# Mutating a nanobody against an Arthrobacter cyclase

The target was a cyclase from Arthrobacter sp. Soil736, or possibly one domain of it, and the binder was a 113-residue nanobody. All structures and binding effects here were computed rather than measured.

Target sequence: MFTLQVSYPVRDYAAWKQAFDSDPAGRAASGARSTRVYRDADDENDVAVHLDFDTKDAAAAFLERLRANVWDNPDIMEPLMAAPPTARILEQVASENPVSG

Starting nanobody: DVQLQASGGGSVQAGGSLRLSCVASQNITRFVLLGWYRQVPGSQRERVALILVSIIVLAGSVEGRFTISRDNAKNSIYLQMNNLKPEDSAVYYCRAFQQESYWGQGTQVTVSS

The two are predicted to dock like this:
Amino acid sequence: MFTLQVSYPVRDYAAWKQAFDSDPAGRAASGARSTRVYRDADDENDVAVHLDFDTKDAAAAFLERLRANVWDNPDIMEPLMAAPPTARILEQVASENPVSG
Amino acid sequence: DVQLQASGGGSVQAGGSLRLSCVASQNITRFVLLGWYRQVPGSQRERVALILVSIIVLAGSVEGRFTISRDNAKNSIYLQMNNLKPEDSAVYYCRAFQQESYWGQGTQVTVSS
């Protein structure tokens, strides 16, 4: 399993979330198995999005589309972003549920 | 497939008003970005007025003079242009964006001094 992790330093979470929910990059058709949206517990404008994919190629293809169609579009990014987003693709190599009791 | 039909351009004297309309062939609520751009021959197309989800963005040169609006029932977006100046003369294009851009064919605005 591969996870695309994206960091979004946004200007206003509510406005960003509305744009994110409209799915301008075509996330619904990307093959992502799940999407999780986080914001920092102390700064709601420090947003992270984690998308899980079956393959690295699927994650990379979506990241390429996200860059080309959304991130490289200043008409979308300037009103929403306080700083450029960053991304990385991670491979899950282990998983543990350390529950005592 | 999305088609956009722009209209409402014309010739007007400085200080006058025009209202541009753009009708979409599909429900405009599906688009994350709706807006108006303009282009003078030999220059790049420039942003005039946008609706980005809940945010309205105006170019500084038109702030206070132009208003963008939408009518979802008519699948239309509008640009109300007041106090027009000769430098507003251009071809105006409407745009709708969701994953890809769709552009209207343009409507000419000519402002004489």

Residues are numbered sequentially along each chain, not by an antibody scheme.

The nanobody sat across two stretches of the target. Against target A15 to G26, a helix running into a loop, it placed V32 of CDR1, V53 and S54 of CDR2, and Q98 and Q99 of CDR3. Against helical target residues I76, P79 and L80 it placed L52, V57 and F97, with I55 spanning both stretches. Binder Y37, R47, L50 and R95 surrounded target D75.

Each mutant was compared with the parent sequence, meaning the best design at that point.

## 1. I55T

Binder I55 lay against target A15 and P79. With I55T, the nanobody was predicted to bind less readily. Threonine only grazed A15, suggesting that it was too short to span the two helices.

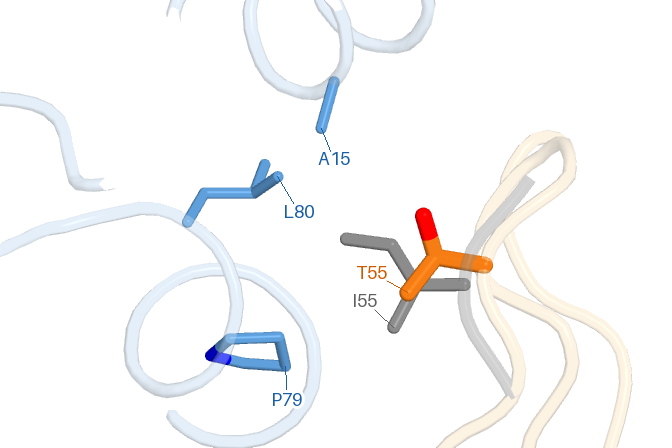
I55T near target A15, P79 and L80, with the old side chain gray, the new one orange and target residues blue. The close-ups each come from a single predicted structure, whose polar contacts are dashed; the text counts only contacts that most of the models share.

## 2. V32M

Binder V32 touched target A19, S22 and P24. V32M left predicted binding essentially as it was, and was not kept. Methionine exchanged target S22 for I76 while binder L33 met target D75, apparently an even trade.

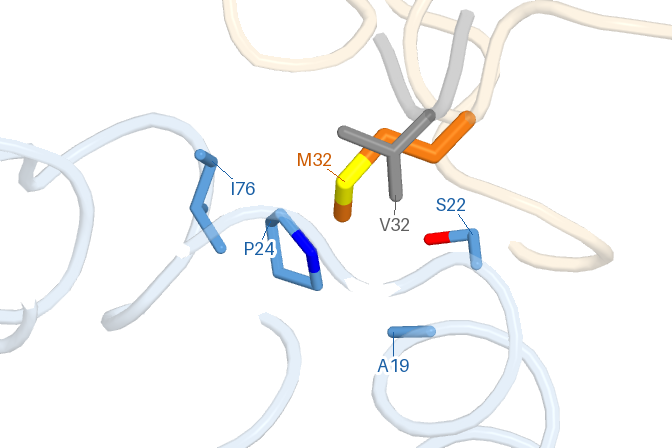
V32M beside target A19, S22, P24 and I76.

## 3. L52R+S54R+Q99F

Binder L52 rested on target I76, P79 and L80, S54 hydrogen-bonded to target Q18, and Q99 held target P24 to G26 and N69. Next to the parent sequence, this mutant was predicted to bind far worse. It could not be placed reliably. A charge facing the nonpolar patch was one plausible cause.

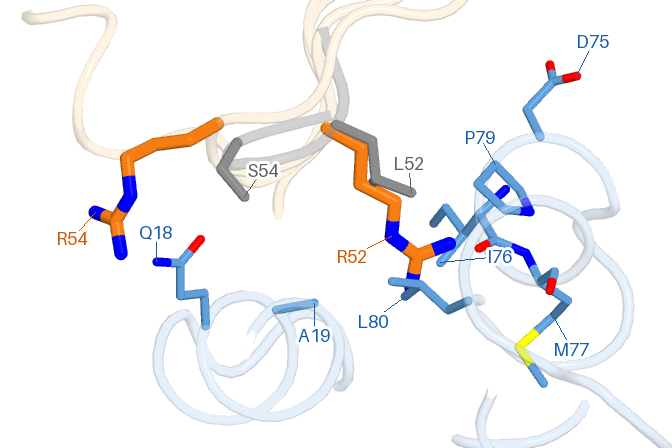
L52R and S54R laid onto the earlier pose, near target Q18, I76, P79 and L80.

## 4. L52A+S54Y+R95S

Binder L52 covered the nonpolar patch, S54 bonded to target Q18, and R95 formed a salt bridge with target D75. Modelled binding moved neither up nor down appreciably, so the parent sequence stayed.

A52 retained only target P79 and the bridge disappeared, but Y54 hydrogen-bonded to target D12 and the A15 backbone, and binder L33 reached target D75 and I76. Gains may have offset losses.

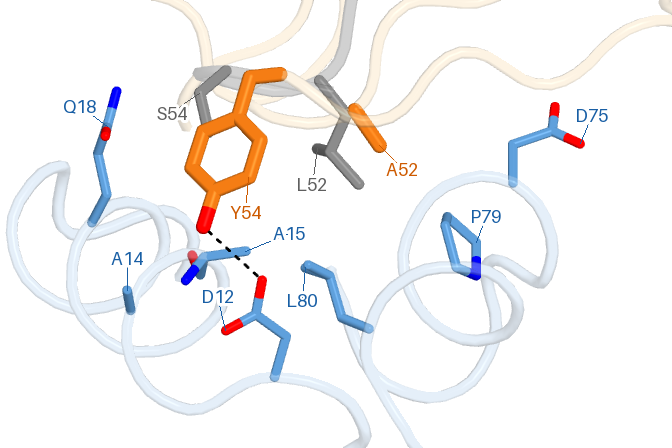
L52A and S54Y near target D12, A15, Q18 and P79.

## 5. V57I+Q98R+Q99N

Binder V57 touched target P79, Q98 bonded to the backbone of target S22 and D23, and Q99 followed target P24 to G26. Carrying these mutations, the nanobody was expected to bind less readily. I57 kept P79, but R98 lost D23 and N99 retained only its backbone bond to target N69. A looser hold on the loop probably explained the decline.

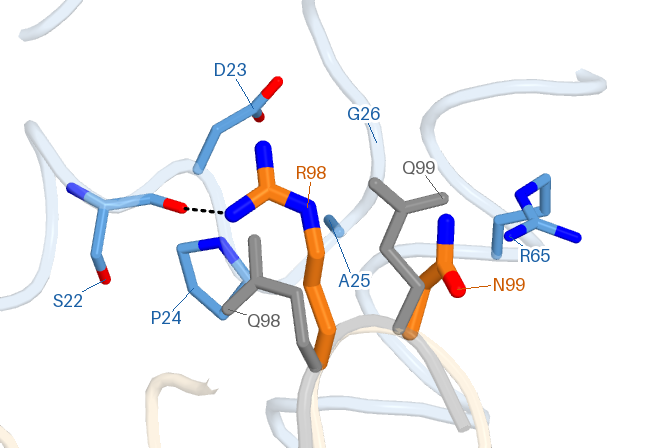
Q98R and Q99N along target S22 to G26.

## 6. V53T+S54K+I55G

Binder V53 met target Q18 and A19, S54 bonded to Q18, and I55 spanned target A15 and P79. Together, the mutations sharply reduced computed binding. T53 preserved its contacts, but K54 merely brushed Q18, G55 held nothing, and binder L58 replaced V57 against P79. Losing both the isoleucine and the hydrogen bond may have unsettled CDR2.

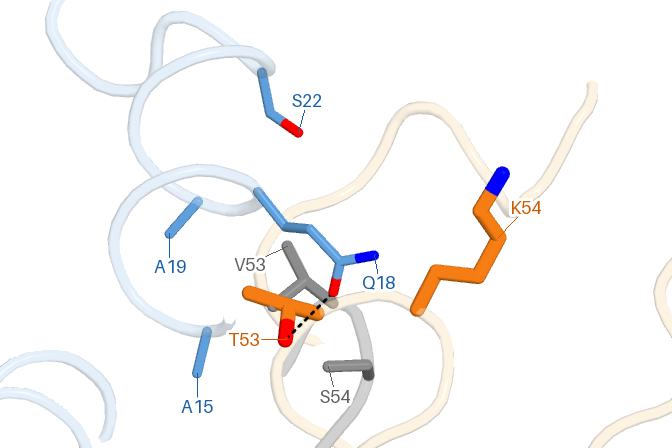
V53T and S54K beside target A15, Q18, A19 and S22.

## 7. L52K

Binder L52 sat against target I76, P79 and L80. Compared with the parent sequence, L52K was predicted to bind far worse. No dependable binding geometry emerged. One mutation sufficed here, probably because burying lysine's charge among nonpolar side chains strips away water without supplying a partner.

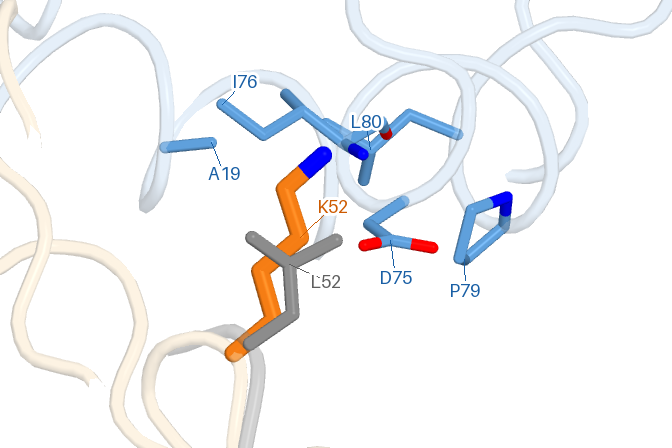
L52K laid onto the earlier pose, facing target I76, P79 and L80.

## 8. L52Q+I55D+F97Y

Binder L52, I55 and F97 together covered target A15, I76, P79 and L80. Predicted binding moved steeply downward. The complex was too uncertain to assign contacts. All three mutations added polarity against nonpolar surface, a likely penalty that could not be divided among them.

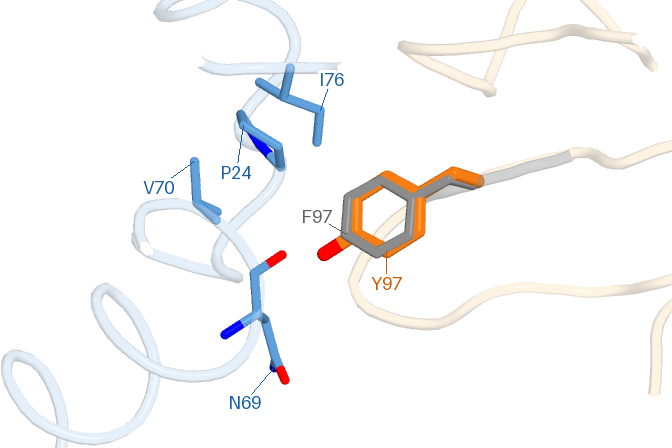
F97Y laid onto the earlier pose, near target P24, N69, V70 and I76.

## 9. V32D+L50I+R95S

Binder V32 touched target A19, S22 and P24, while L50 and R95 engaged target D75. The mutant was predicted to bind much less readily. D32 hydrogen-bonded to S22 and I50 kept D75, but the position 95 bridge vanished, as did bonds from binder Q98 and Q99 to the target backbone at S22 to P24. Aspartate may have disturbed that neighbouring loop contact.

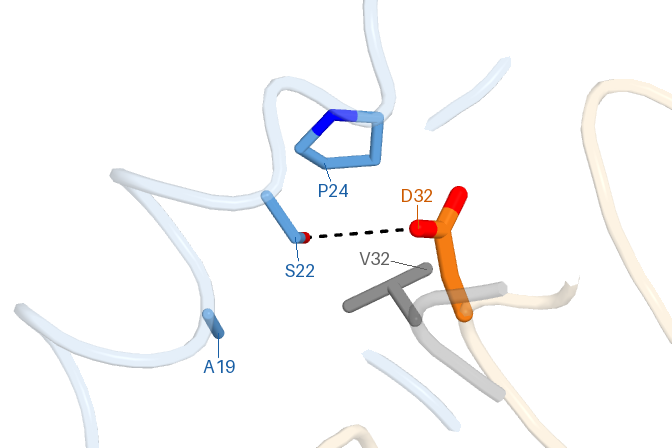
V32D beside target A19, S22 and P24.

## 10. V53T

Binder V53 leaned on target Q18 and A19. V53T left modelled binding about where it was, and was not adopted. Threonine, similar to valine in shape, kept both contacts. This pointed to S54K, I55G or the combination as the trouble in mutant 6.

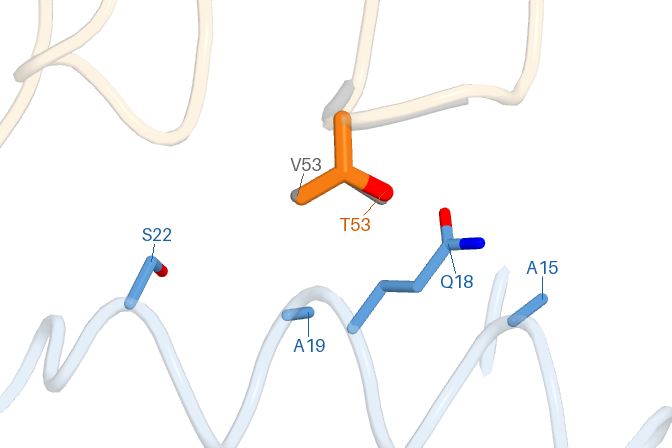
V53T against target A15, Q18, A19 and S22.

## 11. V32L+L52F+R95Q

Binder V32 contacted target A19, S22 and P24, L52 covered the nonpolar patch, and R95 paired with target D75. Beside the parent sequence, this mutant was expected to bind far worse.

L32 traded target S22 for I76, F52 kept the patch, and Q95 made no lasting contact. Binder Q99 lost target A25 and its backbone bond to P24. The two bulkier residues may have shifted the fit.

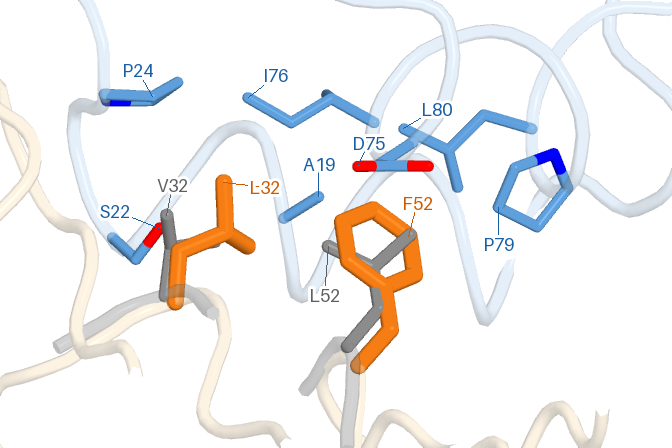
L52F and V32L among target A19, P24, I76, P79 and L80.

## 12. V32M+L50V+S54L

Binder V32 lay by target A19, S22 and P24, L50 touched target D75, and S54 bonded to target Q18. Computed binding fell a long way. V50 no longer reached D75, L54 touched Q18 without a hydrogen bond, and binder Q99 again lost its backbone bond to P24. Since V32M alone had been neutral, the other mutations or their combination with it seemed responsible.

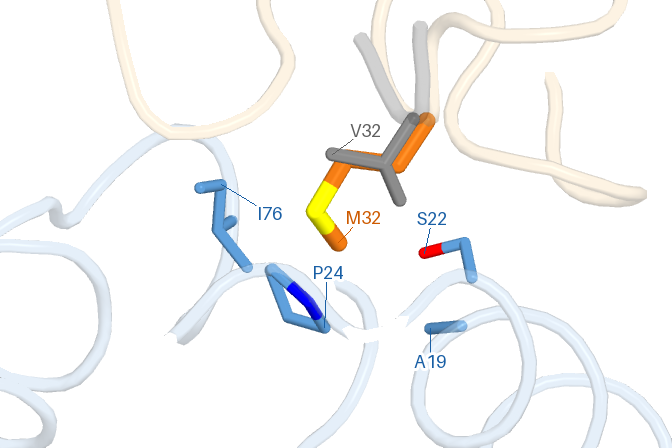
V32M near target A19, S22, P24 and I76.

## 13. L50N+V53Y+Q98K

Binder L50 touched target D75, V53 met target Q18 and A19, and Q98 bonded to target S22 and D23. The nanobody was now predicted to bind far less readily. Y53 gained a hydrogen bond to S22, but N50 and K98 scarcely reached their partners, and binder V32 lost A19 and S22. The new bond apparently could not repay those losses.

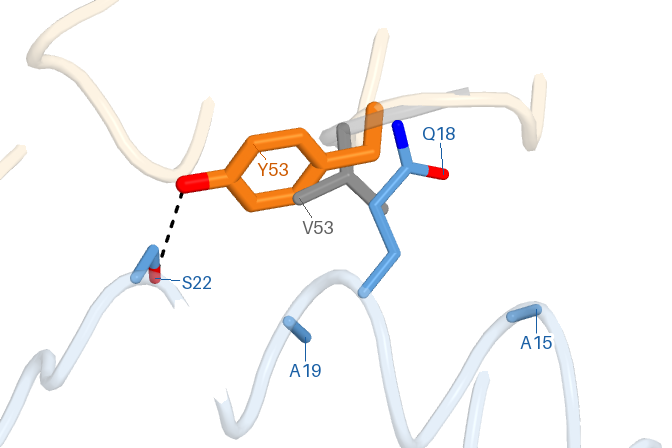
V53Y beside target A15, Q18, A19 and S22.

## 14. V32M+L52V+L58Y

Binder V32 touched target A19, S22 and P24, L52 touched target I76, P79 and L80, and L58 had no stable contact. These mutations boosted predicted binding, and the mutant became the parent sequence.

M32 met P24 and I76, while the smaller V52 kept P79 and L80. Binder L33, V53 and Q98 gained contact with target D75, A15 and S22 respectively, although S54 lost its bond to target Q18. Methionine may have complemented valine by taking over I76. Y58 made no persistent contact, but an indirect contribution remained possible.

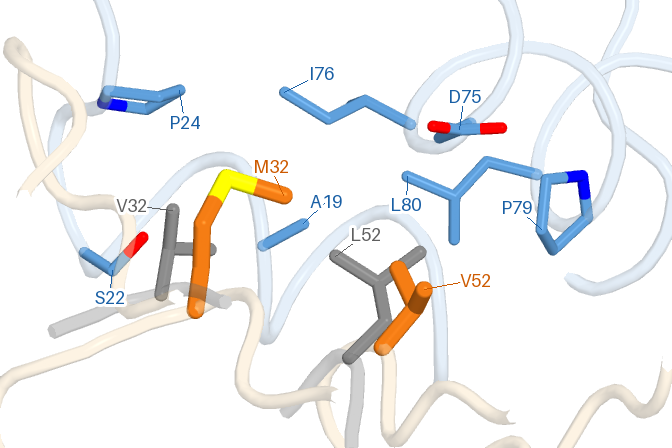
V32M and L52V near target P24, I76, P79 and L80.

## 15. V57E

Binder V57 rested on target P79. Next to the new parent sequence, V57E was predicted to bind about equally well, and was not retained. Glutamate still touched P79, perhaps through its carbon stem while the charge stayed in water.

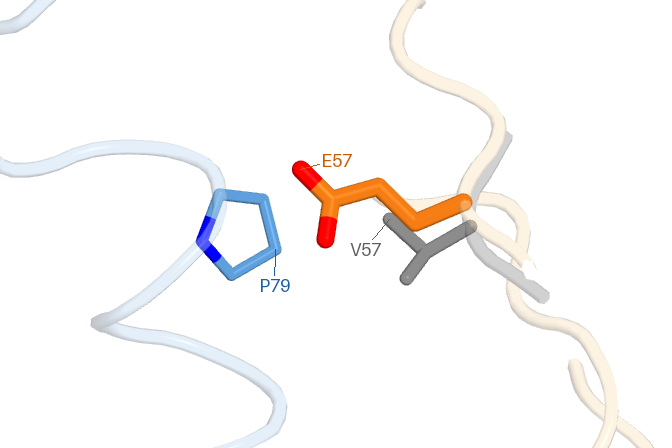
V57E beside target P79.

## 16. M32L+I55F+Q99N

Binder M32 touched target P24 and I76, I55 spanned target A15 and P79, and Q99 engaged target D23, P24, G26 and N69. Modelled binding moved downward. L32 added target A19 and F55 added target L80. N99 bonded to D23 and P24 but lost G26, N69 and the backbone-to-backbone pairing. As in mutant 5, asparagine may have fitted the loop poorly.

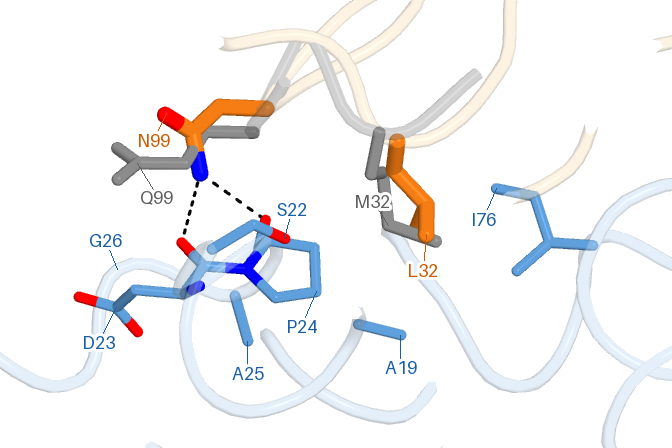
Q99N and M32L near target A19, D23, P24, G26 and I76.

## 17. S54V+I55L+F97L

Binder S54 only skimmed target A15 and Q18, I55 touched target A15 and P79, and F97 met target I76. With these mutations, the nanobody was expected to bind less readily. V54 touched Q18 and both leucines kept their partners, but binder V53 lost A15 and Q98 loosened on target S22 and D23. Shape seemed to matter even among nonpolar side chains.

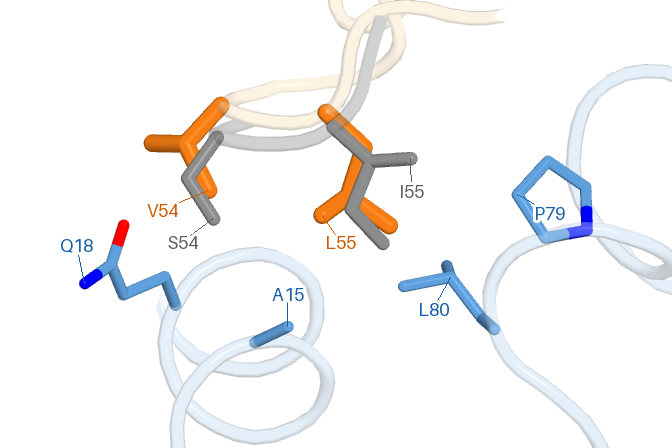
I55L and S54V near target A15, Q18, P79 and L80.

## 18. R95G

Binder R95 formed a salt bridge with target D75. R95G raised predicted binding and was carried into the parent sequence. Glycine made no lasting contact, and binder Q99 lost its bond to target N69, so the contacts did not explain the gain.

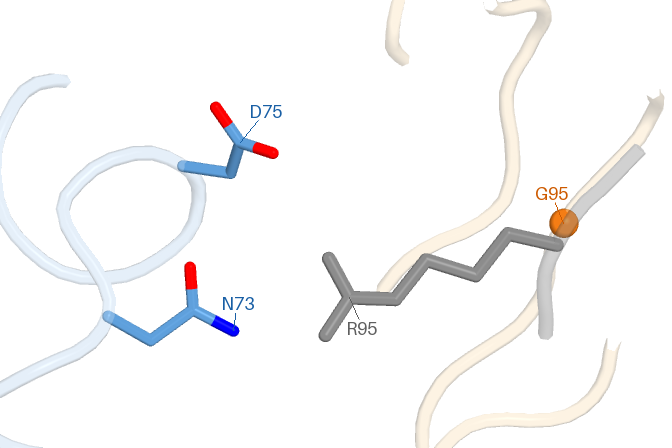
R95G near target N73 and D75.

## 19. G95R+Q98N+S101D

Binder G95 and S101 had no stable partners, while Q98 bonded to target S22 and D23. Against the parent sequence, this mutant was predicted to bind better, and replaced it.

R95 restored the bridge to target D75, N98 held S22 but not D23, and D101 formed no regular contact. With arginine back, only Q98N+S101D distinguished this design from mutant 14. That implicated the pair, though the contacts offered no clear mechanism.

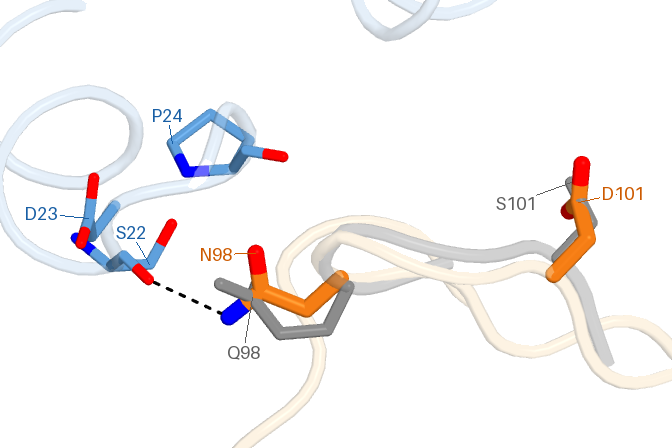
Q98N and S101D with target S22, D23 and P24.

## The final design and what the predictions favored

Mutant 19 was the best overall, carrying V32M+L52V+L58Y+Q98N+S101D. It was predicted to bind far better than the starting nanobody, with a confidently modelled interface.

Final sequence: DVQLQASGGGSVQAGGSLRLSCVASQNITRFMLLGWYRQVPGSQRERVALIVVSIIVYAGSVEGRFTISRDNAKNSIYLQMNNLKPEDSAVYYCRAFNQEDYWGQGTQVTVSS

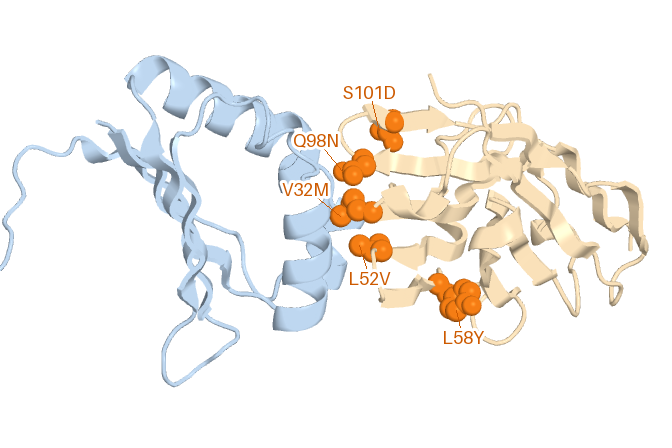
The final complex, with the target pale blue, the binder pale orange and side chains differing from the start as orange spheres.

The predictions favored nonpolar cover for target A15, A19, I76, P79 and L80, supplied by binder M32, V52, V53, I55 and F97. Position 52 accepted small or medium aliphatic residues, whereas lysine there was strongly disfavored. Position 55 preferred isoleucine to threonine. Positions 53 and 57 were more forgiving, tolerating threonine and glutamate respectively.

Along target S22 to G26, the favored designs used neutral amides: glutamine or asparagine at binder position 98, and glutamine at 99 with its backbone paired to target P24. Mutants that lost this pairing all fared worse, though each carried several mutations.

Binder L33, Y37, L50 and R95 finally surrounded target D75, with binder R47 bridging to target E78 and S54 bonding to target Q18. The R95 bridge appeared dispensable, while L50 was replaced only in combinations that fared far worse. Overall, the predictions argued against putting charge into the central nonpolar patch, trimming I55, or gaining new contacts at the expense of the hold on the target's loop.